# Fitting a nanobody to a TNase-like domain

How can one binder suit a surface that is both oily and charged? This site on a TNase-like domain-containing protein from Desulfurobacterium mixes aromatic and aliphatic side chains with glutamates and arginines. Covering nonpolar groups is generally favorable, but taking water away from a charge is costly unless a polar partner replaces it.

Target sequence: MEGKIKTVRTIFKNGVFEPMENINLPEGSEAVVVFLEVPIFEKKPSWWDEVSGDENWKRALNRLVERIKEIVIPEELKLIDREGEREVIIILEGDETAFLRTLMEAGYHIYKTTGIFFPIQVISRKRLKRWQEFDREISRLIRDGISLL

Starting nanobody: DVQLVESGGGLVQAGGSLRLSCAASGFTFFVYHMYWGRQAPGKGREWVSGIRNFGNRKAYASSVKGRFTISRDNAKNTLYLQMNNLKPEDTALYYCVKSFYWFINPELFDEELNYWGQGTQVTVSS

Predicted complex (target, then binder):
Amino acid sequence: MEGKIKTVRTIFKNGVFEPMENINLPEGSEAVVVFLEVPIFEKKPSWWDEVSGDENWKRALNRLVERIKEIVIPEELKLIDREGEREVIIILEGDETAFLRTLMEAGYHIYKTTGIFFPIQVISRKRLKRWQEFDREISRLIRDGISLL
Amino acid sequence: DVQLVESGGGLVQAGGSLRLSCAASGFTFFVYHMYWGRQAPGKGREWVSGIRNFGNRKAYASSVKGRFTISRDNAKNTLYLQMNNLKPEDTALYYCVKSFYWFINPELFDEELNYWGQGTQVTVSS
Repeated sequence: MEGKIKTVRTIFKNGVFEPMENINLPEGSEAVVVFLEVPIFEKKPSWWDEVSGDENWKRALNRLVERIKEIVIPEELKLIDREGEREVIIILEGDETAFLRTLMEAGYHIYKTTGIFFPIQVISRKRLKRWQEFDREISRLIRDGISLL
Repeated sequence: DVQLVESGGGLVQAGGSLRLSCAASGFTFFVYHMYWGRQAPGKGREWVSGIRNFGNRKAYASSVKGRFTISRDNAKNTLYLQMNNLKPEDTALYYCVKSFYWFINPELFDEELNYWGQGTQVTVSS
């Protein structure tokens, strides 16, 4: 009996290969998936070489940056080093209240999927100016930070 | 809904110790910075201690430094304050505070976006 090999486009998602088209197979049907085991090449962001760190850490940071950009358009988005701890600062033109929870949770989502947690600070430009009156170093930290936009 | 429930307060003699706890729920605990604040009778609220979300940085008001130790257990969603060598001036209602902000300057402690618990009373007798 001659069998036919059929190919179906799939997308790898949530640990499984999902068909991108309808498949009509009996329940319990078996198939073999053949794929090349190669690194996923993503377009490197403009800041990639400026930021130190291992590639997994930098890939996790990029995923966080892309997630943030899906939620808001930040006025500034920077990686700063505060006393040996790197953190992501998201500076918004308008009031940050509506975005605080969602943006803070974005870091948690990255942590759940990668094991790498990025401290996040979300702040409006107006509130940041008030902070700068009481913290003389924050202006320097932001100025010297690496833009992630 | 966010809930912060403080416990562990009580009456203690000067020189004694107490350990305060704050059970947190309704939010992803380790994402946020946590603080202890207090309010003595007839006075405004004041900052006591703070701890970053990973527990890797701690800060203390000068009046409690060396006597109080803040800690957090992110697996149990609990904030702690170990208070040693208590003095009558430590008598206050102690509050657990959740914050979106890690602030270096105590003047920013009363930011309206911070969430405060109901408090637990600490009374230090002479």

All structures and binding effects here are computed, not measured. Numbering is sequential along each chain and follows no antibody scheme. Each variant makes replacements in the reference, the best binder so far, and is compared with it. Replacements are carried forward only when predicted binding improves.

## Y101E

Does Y101E do anything to binding at all?

Prediction: Yes, it weakens it greatly. In the binder's CDR3 loop, Y101 hydrogen-bonds to target E96 and R127 and rests against R127 and W131. With glutamate, no reliable complex emerges. Losing the ring and bringing a negative charge near target E96 are both plausible causes.

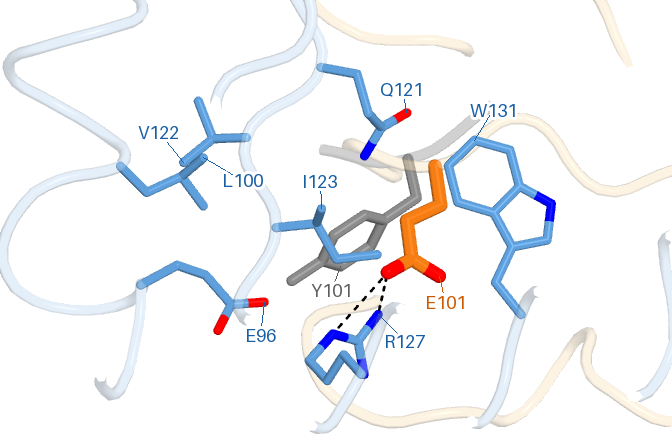
Y101E, with the old side chain gray, the new one orange and target residues blue, including E96, R127 and W131. These views use one predicted model apiece and draw its polar contacts as dashes; a bond that most other predictions lack is treated as absent in the text.

## R57F and Y101V

True or false: R57F with Y101V would boost affinity.

Prediction: False; affinity falls sharply. Binder R57, in CDR2, forms salt bridges with target E83 and E85, which phenylalanine cannot do. Valine lacks the ring and hydroxyl of binder Y101. The variant cannot be placed reliably, and either loss could be responsible.

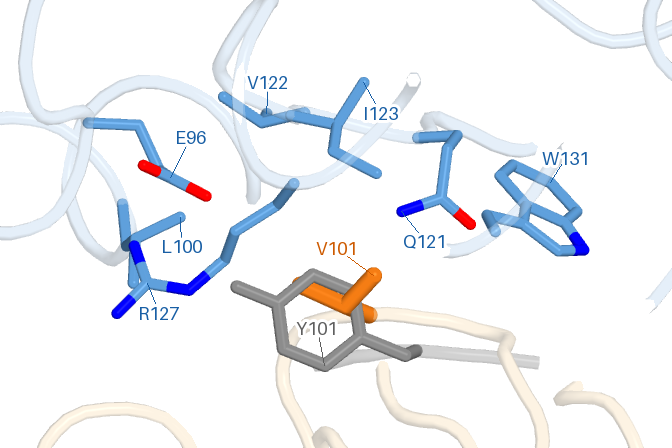
Y101V beside target E96, R127 and W131.

## T28A and F30D

Is the T28A/F30D variant worse at binding than the reference?

Prediction: Yes, worse. In CDR1, binder A28 still meets target Y108 but loses threonine's hydrogen bond to E105. Binder F30 lies against target Y108, Y111 and F117, whereas aspartate only grazes the tyrosines. A small charged group probably suits this aromatic patch poorly, though neither replacement is tested alone.

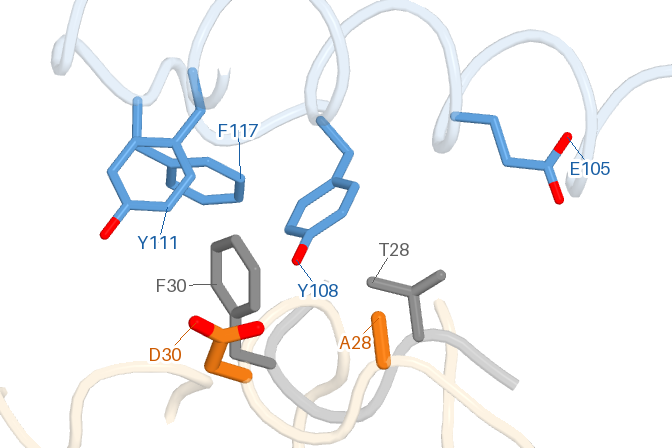
F30D and T28A with target E105, Y108, Y111 and F117.

## W102F

Does the W102F variant bind less well than the reference?

Prediction: No, about as well. Binder W102, in CDR3, hydrogen-bonds through its backbone to target Q121, which phenylalanine only brushes. Nearby contacts shift, and binder Y32 gains a hydrogen bond to target E105. The indole ring seems dispensable, but with no clear gain, tryptophan stays.

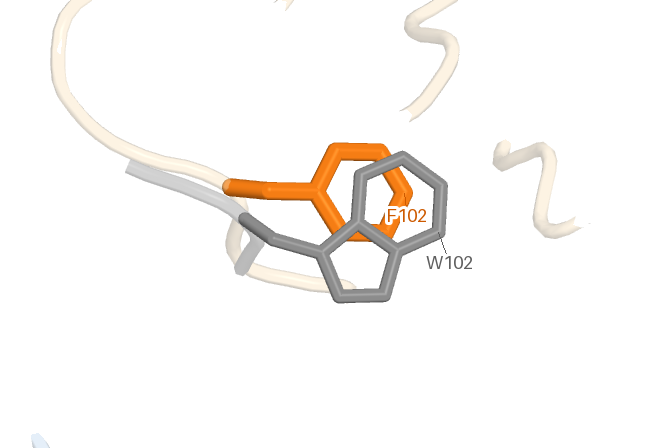
W102F, with no target residue close enough to be drawn.

## L113W

Does L113W affect binding at all?

Prediction: Yes, it weakens it severely. Binder L113, late in CDR3, leans on target R127. With tryptophan there is no dependable bound structure, so contacts cannot establish the cause.

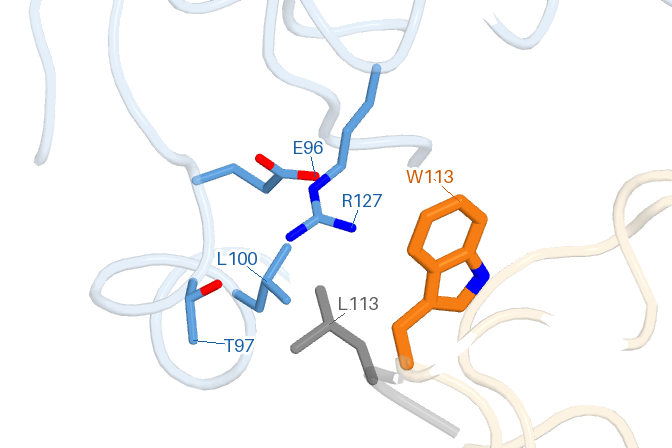
L113W near target E96, T97, L100 and R127.

## F54W, F100V and L113W

True or false: F54W, F100V and L113W together would raise affinity.

Prediction: False; affinity goes down. Binder W54, in CDR2, keeps the contact with target F117. In CDR3, binder F100 spans target L100, R101 and M104, but valine reaches only L100, a possible source of the loss. Binder W113 now settles against target R127, as leucine does, so tryptophan can fit there in some settings.

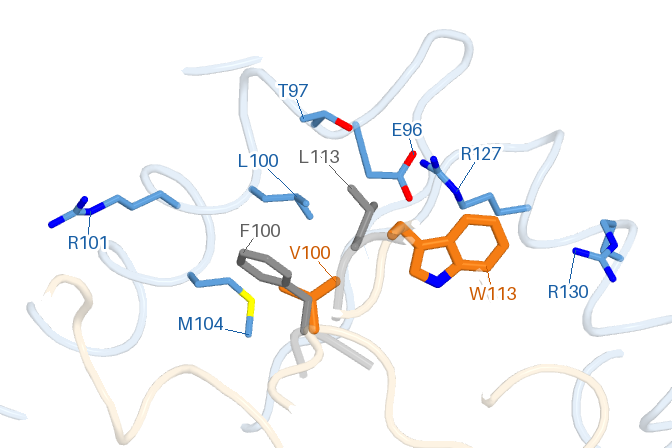
F100V and L113W with target L100, R101, M104 and R127.

## E111S

Is the E111S variant a poorer binder than the reference?

Prediction: No, they're comparable. Binder E111, in CDR3, forms salt bridges with target R127 and R130, while serine makes no lasting contact. Those bridges may only just repay the cost of stripping water from their charges. The reference keeps glutamate.

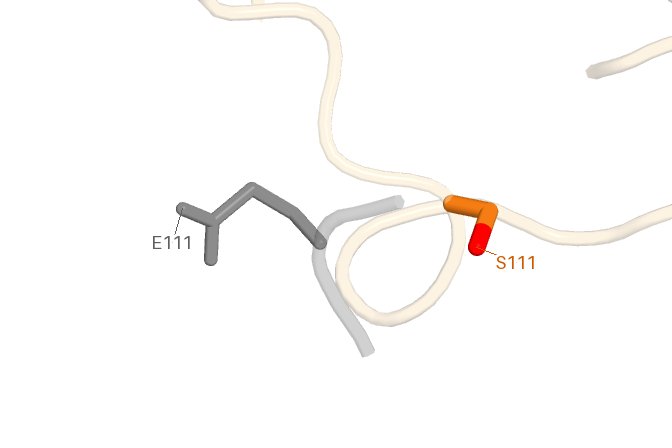
E111S, with the old binder laid onto the new pose and no target residue near enough to be drawn.

## Y32I, Y101K and L108V

Does the Y32I/Y101K/L108V variant bind less well than the reference?

Prediction: Yes, far less well. In the reference, binder Y32 of CDR1 only skims target R101 and E105, while binder Y101 and L108 of CDR3 both meet target W131. No convincing complex forms after the replacements. Exchanging a ring for a positive charge near target R127 may hurt, but the effects cannot be separated.

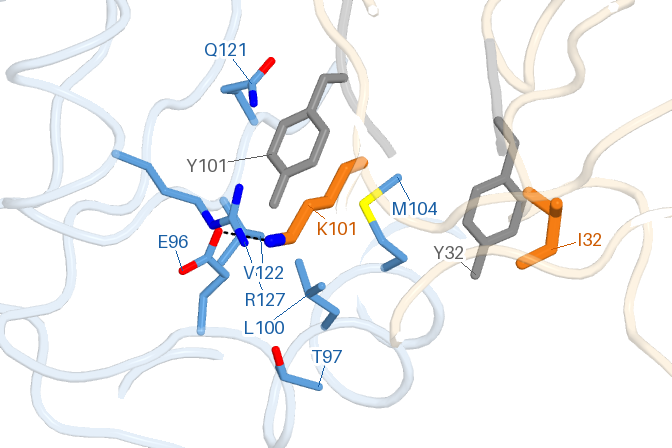
Y101K and Y32I with target E96, L100, M104 and R127.

## V31W, Y32D and L108Y

Do V31W, Y32D and L108Y change binding at all?

Prediction: Yes, they weaken it greatly. Binder V31, in CDR1, nestles against target M104 and Y108, and binder L108 against target W131. Both become bulkier, while the lightly engaged binder Y32 turns acidic near target E105. Crowding and repulsion are possible, though no trustworthy structure is available to check.

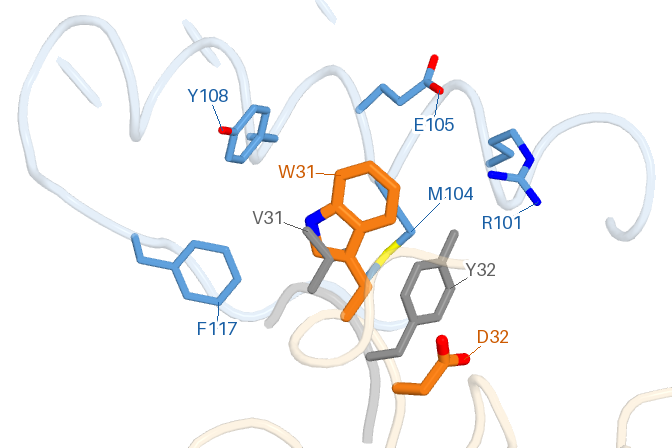
V31W and Y32D among target R101, M104, E105 and Y108.

## L113N

True or false: L113N would boost the binder's affinity.

Prediction: True, affinity goes up. Asparagine trades leucine's contact with target R127 for a hydrogen bond to target T97 and contact with L100. Binder Y101 also gains contact with target L100. A compact amide appears well suited here because it finds a polar partner while fitting beside a nonpolar one. This variant becomes the reference.

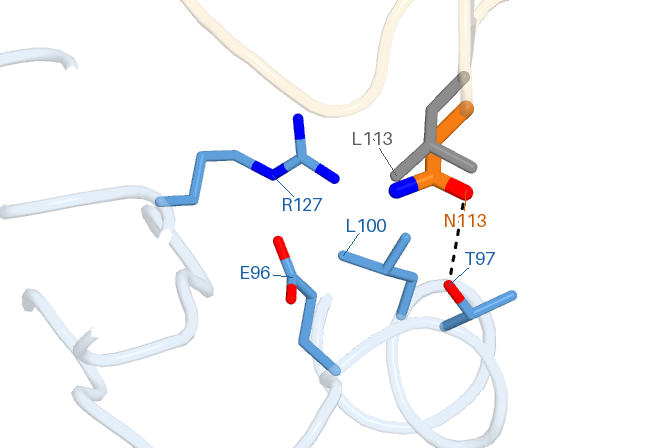
L113N with target E96, T97, L100 and R127.

## V31M and F100M

Is the V31M/F100M variant worse at binding than the reference?

Prediction: Yes, worse. Binder M31 keeps target M104 but loses Y108, and binder M100 keeps target L100 but loses R101 and M104. Flexible methionines seem to cover this helix less well than a branched side chain and a ring, although the share of each is unknown.

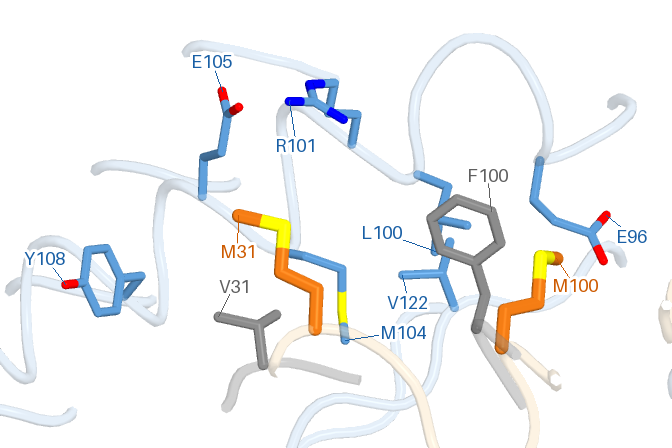
F100M and V31M with target L100, R101, M104 and Y108.

## N56D and Y101Q

Does the N56D/Y101Q variant hold the target less well than the reference?

Prediction: Yes, much less well. Binder N56, in CDR2, hydrogen-bonds to target E85, which aspartate would likely repel. Glutamine can form hydrogen bonds, but lacks the ring that binder Y101 sets against target L100, R127 and W131. Either replacement could explain why the variant finds no reliable placement.

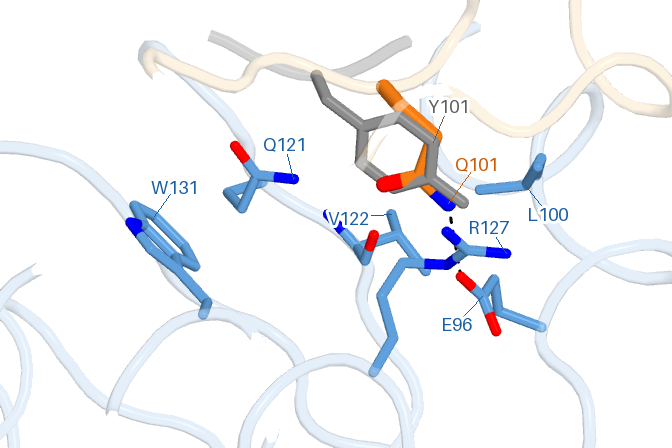
Y101Q beside target E96, L100, R127 and W131.

## F30L and F100Y

Do F30L and F100Y do anything to binding?

Prediction: Yes, they strengthen it. Binder Y100 preserves phenylalanine's contacts with target L100, R101 and M104 and adds a hydrogen bond to Q121, through its backbone rather than its new hydroxyl. Binder L30 keeps target Y108 but gives up Y111 and F117. The loops may seat better, though neither replacement can be credited alone. Both enter the reference.

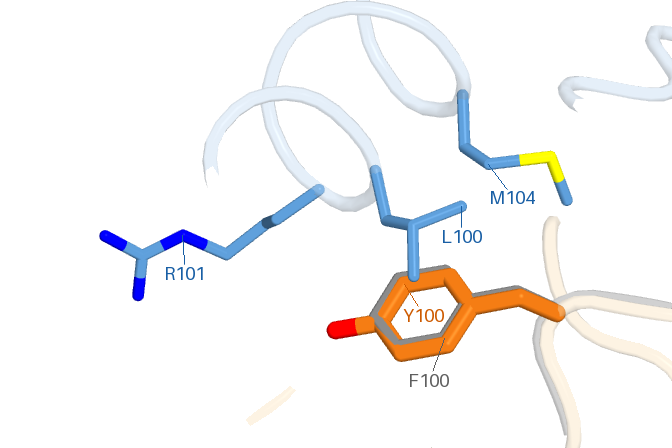
F100Y with target L100, R101 and M104.

## Y32D, R52L and F103Y

True or false: Y32D, R52L and F103Y would improve affinity.

Prediction: False; affinity drops steeply. In this reference, binder Y32 hydrogen-bonds to target E105, binder R52 of CDR2 forms a salt bridge with target E87, and binder F103 of CDR3 lightly brushes target W131. The variant yields no credible complex. Adding an acid and removing a base, each near a target glutamate, may be the problem.

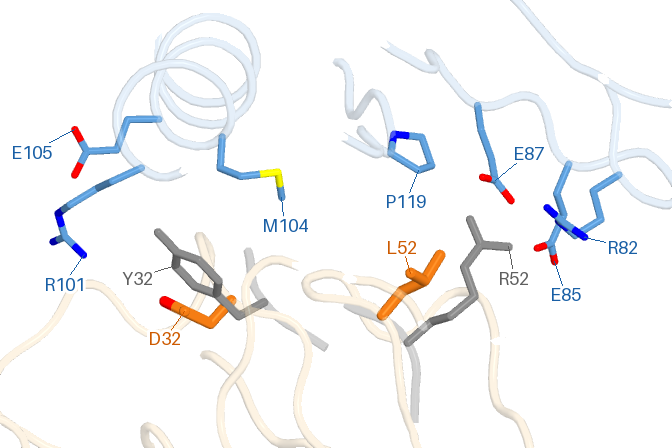
R52L and Y32D with target R82, E85, E87 and E105.

## V31I, N53P and N56T

Is the V31I/N53P/N56T variant worse at binding than the reference?

Prediction: No, it's better. Binder V31 contacts only target Y108 in the current reference, whereas isoleucine also reaches M104 and F117. In CDR2, binder P53 retains the contact with target F117, and binder T56 the hydrogen bond to target E85. Fuller nonpolar packing and a stiffer loop could both contribute. Elsewhere, target E105 gains a hydrogen bond from binder T28 and loses one from binder Y32. All three replacements are carried forward.

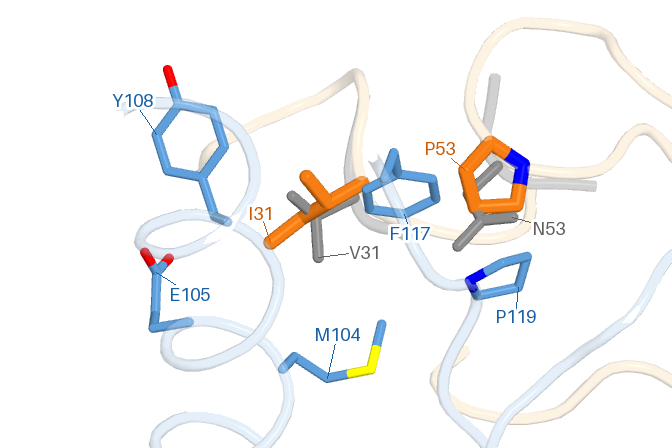
V31I and N53P with target M104, Y108, F117 and P119.

## I31F and T56K

Does the I31F/T56K variant bind less well than the reference?

Prediction: Yes, far less well. Binder F31 keeps target Y108 and F117 and gains G107 and Y111, but leaves M104. Binder K56 loses threonine's hydrogen bond to target E85 and finds no stable partner, despite its complementary charge. The bond from binder T28 to target E105 also disappears. The ring may displace CDR1, or lysine may suit CDR2 poorly.

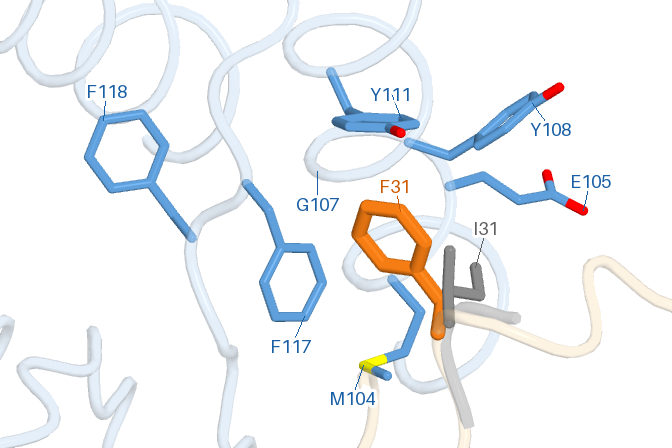
I31F among target M104, G107, Y108, Y111 and F117.

## T28I and I104S

Do T28I and I104S alter binding at all?

Prediction: Not really, the pair is about neutral. Binder I28 replaces threonine's hydrogen bond to target E105 with a packing contact and still meets Y108. Binder position 104, in CDR3, has no persistent target contact as either residue. Neither replacement is kept.

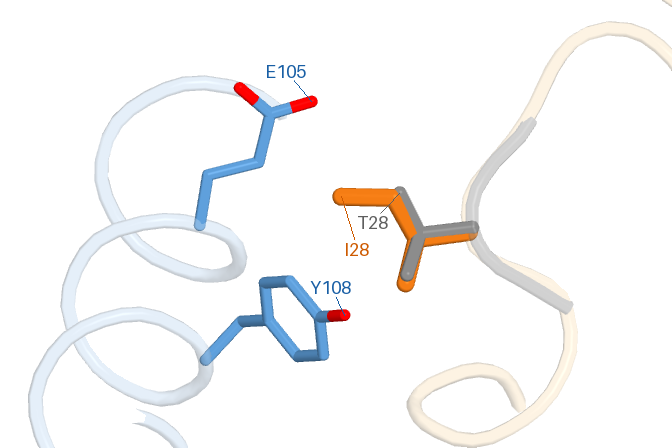
T28I beside target E105 and Y108.

## T28I

True or false: T28I alone would boost affinity.

Prediction: False; affinity stays roughly level. Isoleucine again lies against target E105 and Y108 without the hydrogen bond, suggesting that the bond is worth little or that packing compensates. The reference keeps threonine.

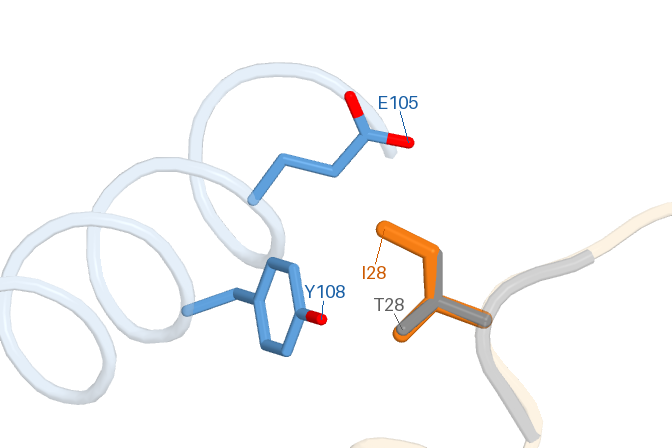
T28I with target E105 and Y108.

## What does this target want from a binder?

The best design carries F30L, V31I, N53P, N56T, F100Y and L113N. It is predicted to bind far better than the starting nanobody, and its interface is modelled with confidence.

Final sequence: DVQLVESGGGLVQAGGSLRLSCAASGFTFLIYHMYWGRQAPGKGREWVSGIRPFGTRKAYASSVKGRFTISRDNAKNTLYLQMNNLKPEDTALYYCVKSYYWFINPELFDEENNYWGQGTQVTVSS

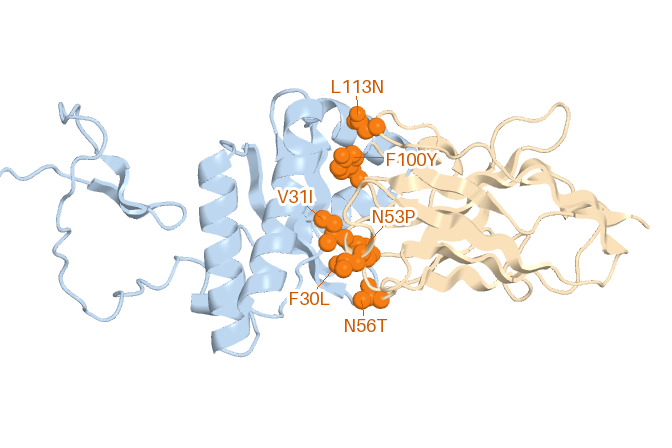
The final complex, with the target pale blue, the binder pale orange and side chains that differ from the start as orange spheres.

In the binder's CDR3, the predictions favor neighboring aromatic rings. Y100 covers target L100, R101 and M104, while binder Y101 hydrogen-bonds to target E96 and R127 and rests against W131. Binder position 113 does best with a small amide that reaches target T97, the only gain traced to a single replacement.

In CDR1, they favor medium-sized nonpolar side chains, with binder L30 and I31 against the patch around target Y108. In CDR2, they favor binder P53 and F54 against target F117, and polar partners for the acidic stretch: binder R52 for target E85 and E87, and a short neutral donor at binder position 56 for E85. These preferences are less certain because they rest on combined replacements.

The predictions argue against giving up binder Y101, since every variant lacking it fares far worse, and against tryptophan at 113. More tentatively, they disfavor acids at binder positions 30, 32 and 56, large rings at 31, and losing the ring at 100. Binder positions 28, 102, 104 and 111 tolerate some change, even at the cost of a hydrogen bond or salt bridge, so a contact seen in a model does not necessarily add predicted affinity.